Mutational analysis of a minibinder against an Rrf2 family regulator

The target was an Rrf2 family transcriptional regulator from an Omnitrophica bacterium, or possibly one domain of it. Its binding site was a largely helical, hydrophobic surface, bordered by charged residues and the target's N-terminal segment. All structures and effects on binding described here were predicted by a model, and none was measured.

Target sequence: MKFIVRDTDYAVRALVYMAKQSLSKNKKVFTVDEVVREEGLPGRFLRKLLQTLAKRGLLVSNKGKKGGFSFLKPPASIKLTDIMEAFQGRVDITNCLLKGRPCPNKKKCILRKTLKNINKLIQRELEKITVVSLLEGR

Starting binder sequence: SSDDEELMLEILADAAEFLFDIAELIERINGRSGSGHAERLFRLLVRVFRELVKAFAEILSDDDDDDDDG

The two are predicted to dock like this:
């Protein structure tokens, strides 16, 4: 089972800041330096995170001298699970217990099915958490 | 069996710790004003617990010795 990794934490904080500025001030392009300054995040590290989000189709990187990052996917549509998948993988609490093995007996088949259902429950509820819902606190 | 109970508790503890990591992230973003997310995550933990209890009850009611054959 994976807990929230630091890359995911920093990426979520950066995206919430950007969404706040986009919605309240209609700001569309964000530089790494600006997000570093406002959120106090490590600059070299944050650039790599934003580039990864761009590769995943959540942001777009604007080339050239006025370069920066913009939302490609609306922040209301960016799920927490999208960000987690970019940096740590899908939510999967079953991975270390029954990974890839056939069910050896009835008891372990019941448990395997239950863990798959729990994993789906967690994934489904986390998919309801978006960058905008995090910003709004609901 | 006590082995099944220990496994169930271990899974529940792992799920709770994961959900608490998410709640801590939300708190860092919103401070303590994000209580809606916290309520949803708590309800999710309760649902996870109920799924584990159902599985444990099903295992016990079967009386099959699939894992107990020694």
């Amino acid at each position: 089972m994976k807990f929230i990794v630091r890359d995911t934490d920093y990426a979520v904080r950066a995206l919430v800041y950007m969404a706040k500025q986009s919605l309240s001030k209609n700001k569309k392009v964000f530089t790494v330096d600006e997000v570093v300054r406002e959120e106090g995040l490590p600059g070299r590290f944050l650039r790599k995170l934003l580039q990864t989000l761009a590769k995943r189709g959540l942001l777009v990187s604007n080339k050239g001298k006025k370069g920066g990052f913009s939302f490609l996917k609306p922040p209301a549509s960016i799920k927490l699970t999208d960000i987690m998948e970019a940096f740590q993988g899908r939510v999967d609490i079953t991975n270390c217990l029954l990974k890839g093995r056939p069910c050896p007996n009835k008891k372990k088949c019941i448990l395997r099915k239950t863990l798959k259902n729990i994993n789906k429950l967690i994934q489904r509820e986390l998919e309801k958490i978006t960058v905008v819902s995090l910003l709004e606190g609901r | 069996s006590s082995d099944d109970e220990e496994l169930m508790l271990e899974i529940l503890a792992d799920a709770a710790e994961f959900l608490f990591d998410i709640a801590e992230l939300i708190e860092r973003i919103n401070g303590r004003s994000g209580s809606g997310h916290a309520e949803r995550l708590f309800r999710l933990l309760v649902r996870v617990f109920r799924e584990l209890v159902k599985a444990f009850a099903e295992i016990l009611s079967d009386d099959d010795d699939d894992d107990d054959d020694g």

The 70-residue binder began with two helices against the site. On the first, Ile11, Phe18 and Ile22 met hydrophobic target residues, including Leu111, Ile122 and Leu126. On the second, Leu44, Val48 and Ala55 followed the target helix bearing Leu121, Ile118 and Thr114. Each variant was made from, and compared with, the best design up to that point, called the parent. Mutations always refer to the binder.

1. The modeled complex suggested that F18M+I29L+L41F+D68E left binding about the same, and the parent was kept. Met18 touched target Phe3 and Ile93, a smaller patch than Phe18 had covered, while Leu29 exchanged target Val16 for Val12, Arg13 and Leu134. Phe41 and Glu68 made no lasting contact. Losses and gains may have offset each other, but the four effects could not be separated.

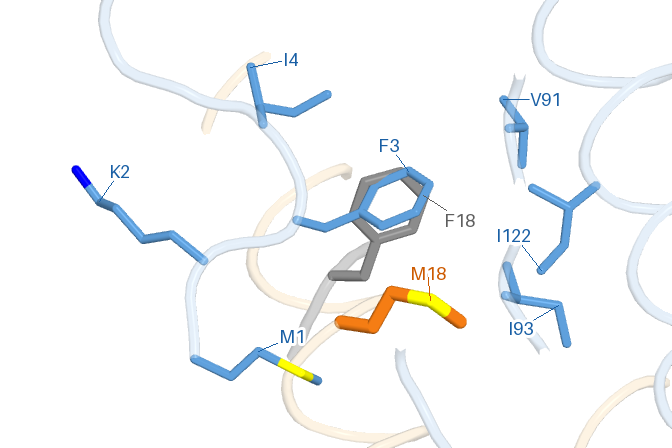
F18M is shown near target Phe3, Ile93 and Ile122, with the old side chain gray, the new one orange and target residues blue, as in all close-ups. These views use one predicted model apiece and draw its polar contacts as dashes; the discussion ignores those that don't recur across predictions.

2. Under H37D, the interface was predicted to be neither stronger nor weaker. Binder His37 had lain against the target's C-terminal end, hydrogen bonding to the backbone of Ser133 and Arg138. The shorter aspartate gave up Gly137 and Arg138 but still touched Ile129 and bonded to Ser133, which was apparently sufficient.

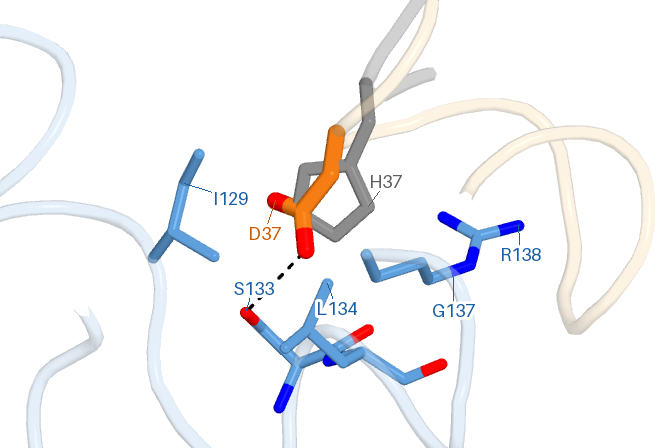
H37D is shown with target Ile129, Ser133 and Arg138.

3. Predicted affinity after I22K was greatly reduced. Ile22, in the first helix, had rested against target Ile4 and Leu126; the lysine lay against Phe3 and Leu126. Its hydrocarbon stem could still make contact, but placing a charged amino group among nonpolar residues probably cost more in lost hydration than that contact repaid.

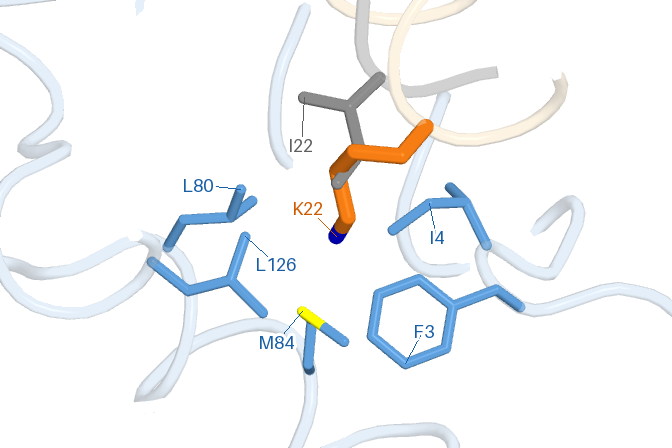
I22K is shown with target Phe3, Ile4 and Leu126.

4. The model suggested that D21I made little difference to binding. Binder Asp21 had touched target Ile4, whereas the isoleucine found no stable partner. A hydrophobic side chain near a hydrophobic target residue thus did not guarantee packing, and the original contact seemed dispensable.

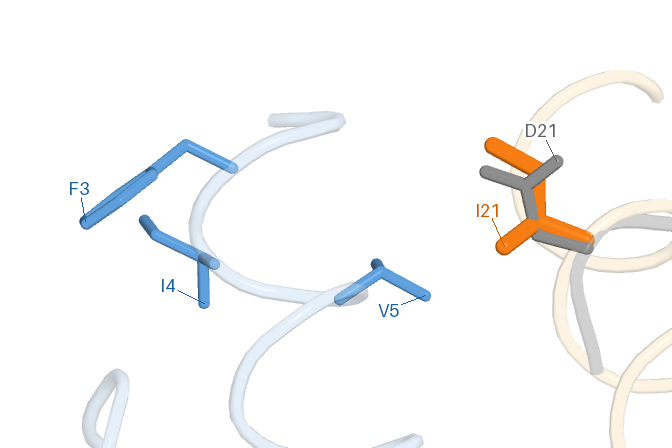
D21I is shown with target Phe3, Ile4 and Val5.

5. Under V48R, the interface was expected to become much weaker. Val48, in the second helix, had sat against target Ile118. The variant could not be placed on the target with confidence, so its contacts could not be read. A long, charged arginine was plausibly incompatible with a nonpolar position filled by a compact valine.

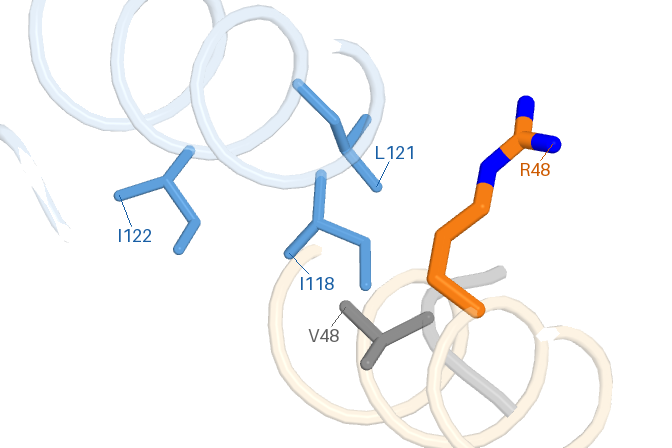
V48R is shown with target Ile118, Leu121 and Ile122.

6. Computed affinity after G34H was essentially unchanged. Gly34, in the loop between the binder's helices, had only grazed target Gly137, and histidine made fuller contact with it. Added contact at this margin of the site evidently counted for little.

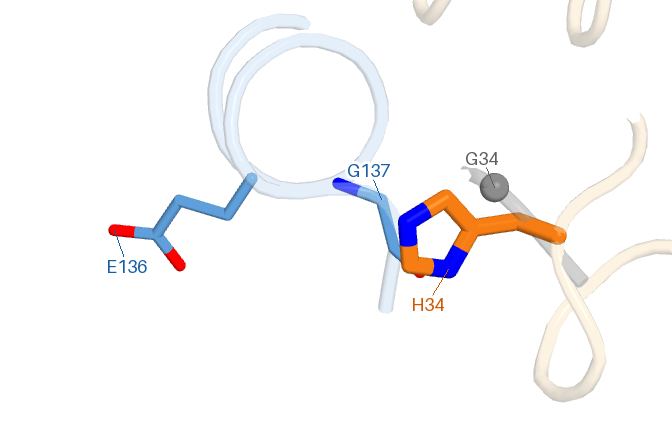
G34H is shown with target Glu136 and Gly137.

7. The modeled complex suggested that L7W tightened binding, and this variant became the parent. Leu7, early in the first helix, had touched target Leu111; tryptophan kept that contact and also reached Arg101. The broad indole ring can cover both aliphatic surface and an arginine side chain, which probably explained the gain. Binder Arg47 lost its salt bridge to target Glu125, as it had in several neutral variants, so that pair appeared unimportant.

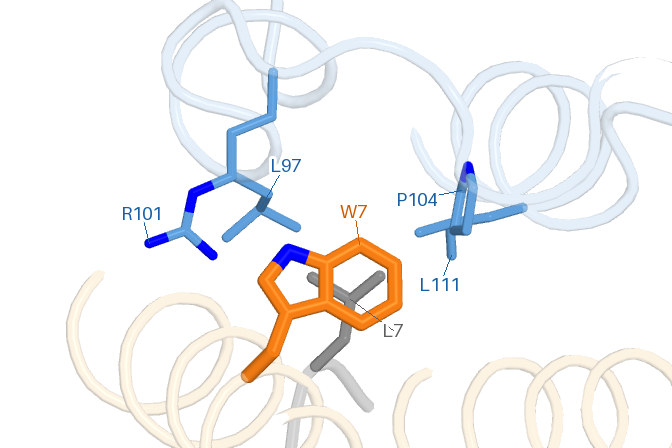
L7W is shown with target Leu97, Arg101 and Leu111.

8. Under F18L, the predicted interface was about as strong as before, and the L7W parent was retained. Leucine preserved the contacts with target Phe3 and Ile93 but no longer reached Ile122. As the methionine in variant 1 had hinted, this hydrophobic patch did not seem to require an aromatic ring.

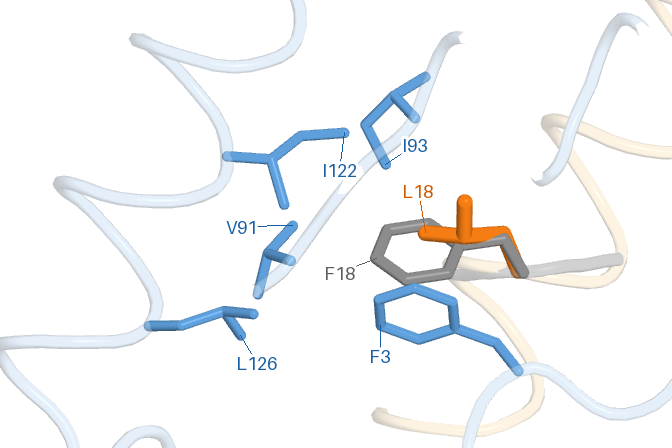
F18L is shown with target Phe3, Ile93 and Ile122.

9. Predicted affinity after E17Q was largely unchanged. Binder Glu17 had hydrogen bonded to the backbone of target Met1, while the similarly sized but neutral glutamine leaned against Phe3. Either the exchange was even, or neither contact contributed much.

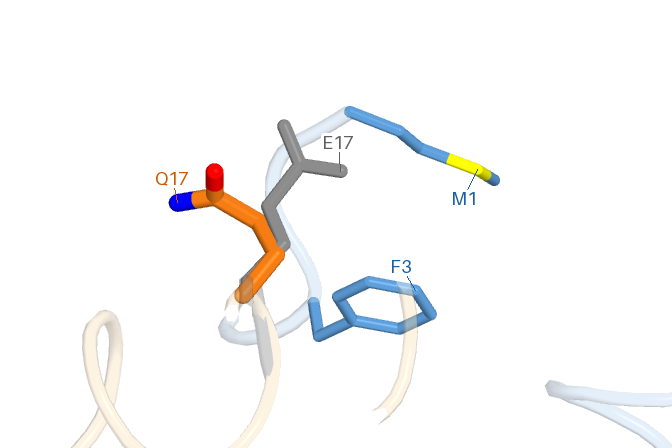
E17Q is shown with target Met1 and Phe3.

10. The model suggested that I26E+A55V+E58A+D62A loosened binding greatly. Glu26 brought a charge near target Leu134, where isoleucine had made only light contact. Val55 added target Leu111 to alanine's contact with Thr114, Ala58 lost glutamate's contact with Ile110, and Ala62 just brushed Lys107. The new charge, crowding at position 55 or the lost packing could each have been responsible.

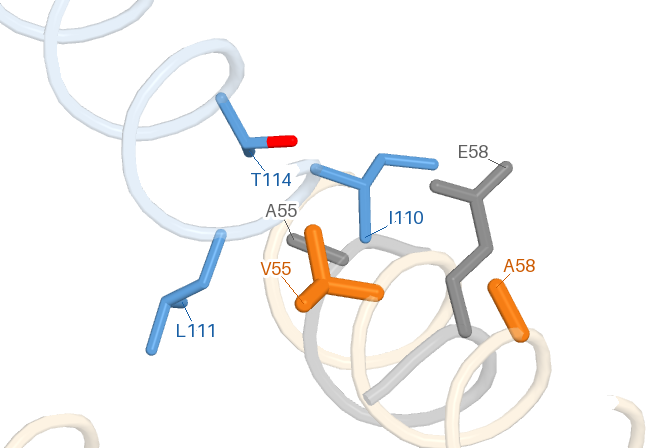
A55V and E58A are shown with target Ile110, Leu111 and Thr114.

11. Under L25W, the interface was predicted to keep roughly the same strength. Tryptophan retained leucine's contacts with target Asp9 and Val12, added Ile4 and Leu80, and hydrogen bonded to Asp9. However, binder Asp21 lost its hydrogen bond to the backbone of target Phe3, and binder Ile22 lost target Ile4. The large ring may have gained its contacts at its neighbors' expense.

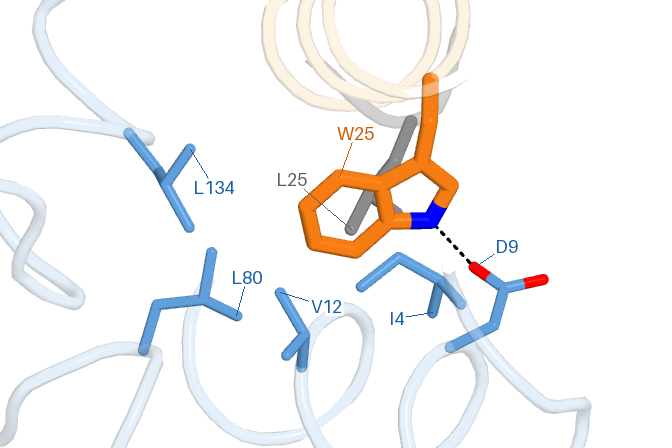
L25W is shown with target Ile4, Asp9, Val12 and Leu80.

12. Predicted affinity after R32Y was improved, and the variant, which also carried L7W, became the parent. Arg32, near the end of the first helix, had had no persistent partner. Tyrosine lay against target Val12, Arg13 and Leu134 and hydrogen bonded to Asp9, so a ring with a polar tip seemed well matched to this mixed surface. The binder also shifted, bringing its Phe18 against target Ile118 and its Asp14 into a salt bridge with target Arg101, so some of the benefit may have been indirect.

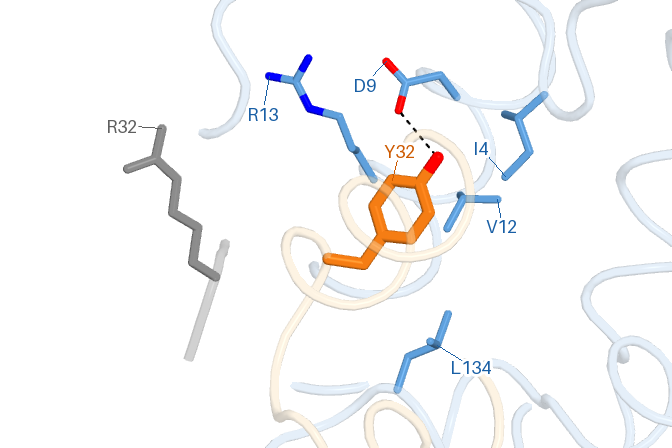
R32Y is shown with target Asp9, Val12, Arg13 and Leu134, with the old binder superimposed on the new pose.

13. The modeled complex suggested that D21V+I29E+S33M+D62E sharply weakened binding. Val21 touched target Ile4 but lacked aspartate's hydrogen bond to the Met1 backbone. Position 29 moved from target Leu80 and Ile129 to Val12 and Val16, Met33 lost serine's contact with Leu134, and Glu62 only skimmed Ile110. The binder shifted as a whole. The Glu29 carboxylate between nonpolar residues was a plausible cause, although it was not tested alone.

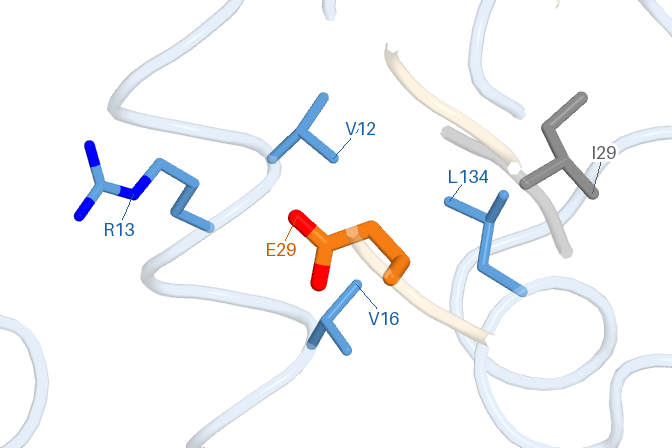
I29E is shown with target Val12, Arg13, Val16 and Leu134, with the old binder superimposed on the new pose.

14. Under S1P, no appreciable change in the interface was predicted. Neither serine nor proline at the binder's N-terminus engaged the target, consistent with a position outside the site.

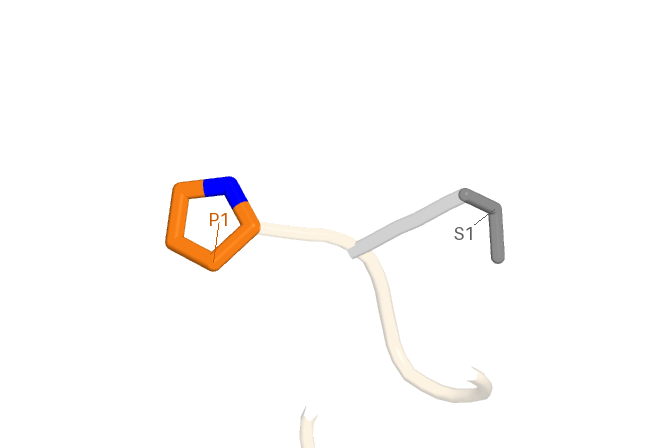
S1P is shown with the old binder superimposed on the new pose and no target residue near enough to draw.

15. Computed affinity after D14K was about the same, and the parent stayed. Binder Asp14 had touched target Leu97 and formed salt bridges with Lys99 and Arg101; lysine retained only a glancing contact with Leu97. Tolerance of this charge reversal suggested that the bridges contributed little, as is common for ion pairs exposed to water.

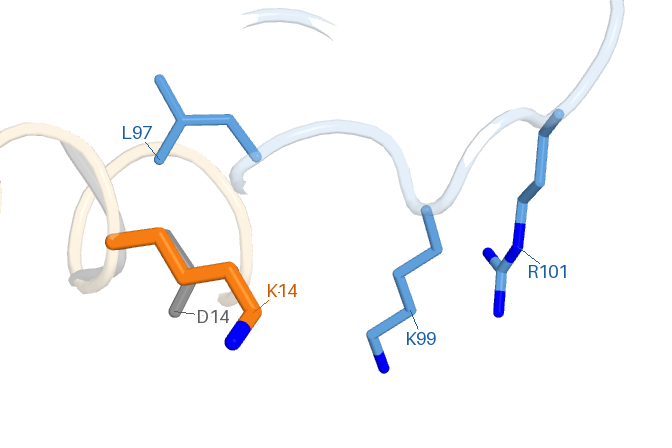
D14K is shown with target Leu97, Lys99 and Arg101.

16. The model suggested that I11H+D14K+F20E+I22L strengthened binding, and this variant became the parent. His11 kept isoleucine's contact with target Leu111, and position 20 remained away from the target. Lys14 lay along target Leu97 and hydrogen bonded to its backbone, despite the nearby positive charge of Arg101. Leu22 added target Ile122 to the existing Phe3 contact while, unlike the earlier lysine, staying nonpolar. Elsewhere, binder Asp4, Val48 and Phe56 gained contacts with target Lys108, Ile122 and Leu111, respectively. D14K alone had been neutral, so the gain presumably needed one or more of the other mutations.

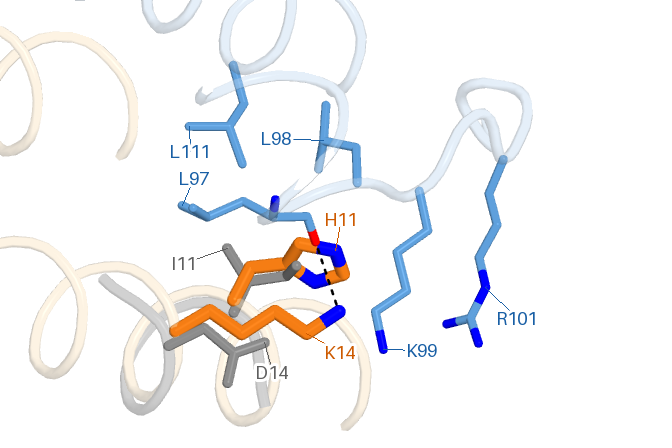
D14K and I11H are shown with target Leu97, Arg101 and Leu111.

17. Under A55H, the interface was predicted to become much weaker. Ala55, in the second helix, had touched target Thr114, and histidine also reached Ile110 and Leu111. Meanwhile, binder Trp7 lost target Lys108 and Leu111, and binder Asp4 lost its salt bridge to Lys108. The ring probably overfilled a close approach between the proteins and disturbed the neighboring helix.

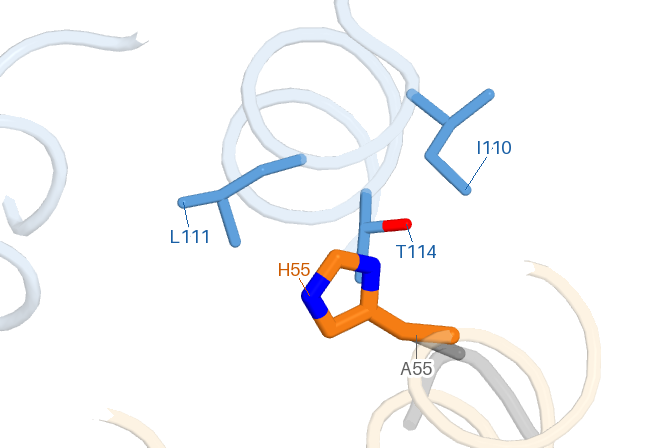
A55H is shown with target Ile110, Leu111 and Thr114.

18. Predicted affinity after D4Y+F18Y+R28Q+A55L was greatly reduced. Tyr4 touched target Asn105 in place of the salt bridge to Lys108, and Gln28 lost arginine's bridge to target Asp9. Tyr18 kept phenylalanine's contacts but brought a hydroxyl into a hydrophobic patch. Leu55 reached the same target residues as histidine had, and binder Trp7 again lost target Lys108. This repetition was consistent with crowding at position 55, although the other mutations may have contributed.

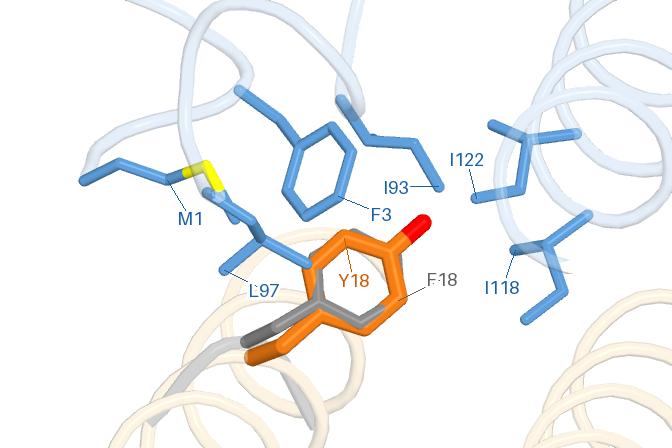
F18Y is shown with target Met1, Phe3, Ile93, Leu97, Ile118 and Ile122.

The best design overall was variant 16, which carried L7W+I11H+D14K+F20E+I22L+R32Y. It was predicted to bind far better than the starting design, with a confidently modeled interface.

Final binder sequence: SSDDEEWMLEHLAKAAEFLEDLAELIERINGYSGSGHAERLFRLLVRVFRELVKAFAEILSDDDDDDDDG

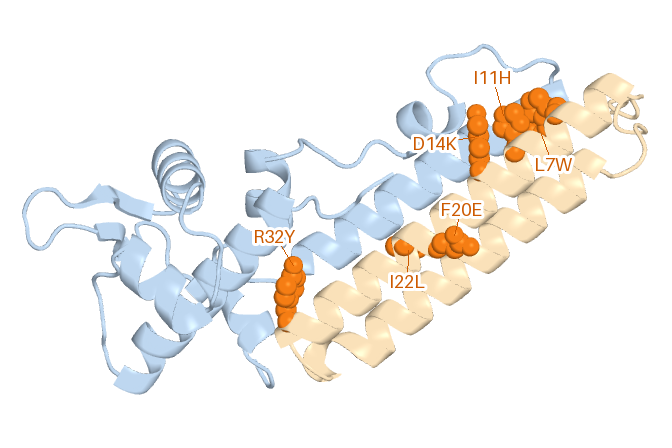
The final complex is shown with the target pale blue, the binder pale orange and the side chains that differ from the start as orange spheres.

For this target, the predictions favored a hydrophobic center with an aromatic residue toward each end of the binder's first helix. Trp7 covered target Lys108 and Leu111 in the final model, and Tyr32 combined packing against Val12, Arg13 and Leu134 with a hydrogen bond to Asp9. Between them, binder position 18 suited phenylalanine or leucine, and position 22 isoleucine or leucine, both facing target Phe3 and Ile122. On the second helix, the models favored a compact nonpolar residue at 48, against target Ile118, and alanine at 55, against Thr114.

The changes to avoid were charges at binder positions 22 and 48, and possibly 26 and 29, along with added bulk at 55, where every enlargement accompanied a large predicted loss. Binder positions 1, 14, 17, 21, 34 and 37 tolerated the single mutations tried. Extra contacts were not in themselves a sign of tighter predicted binding; a larger side chain was favored where it appeared to have both room and a chemically suitable surface.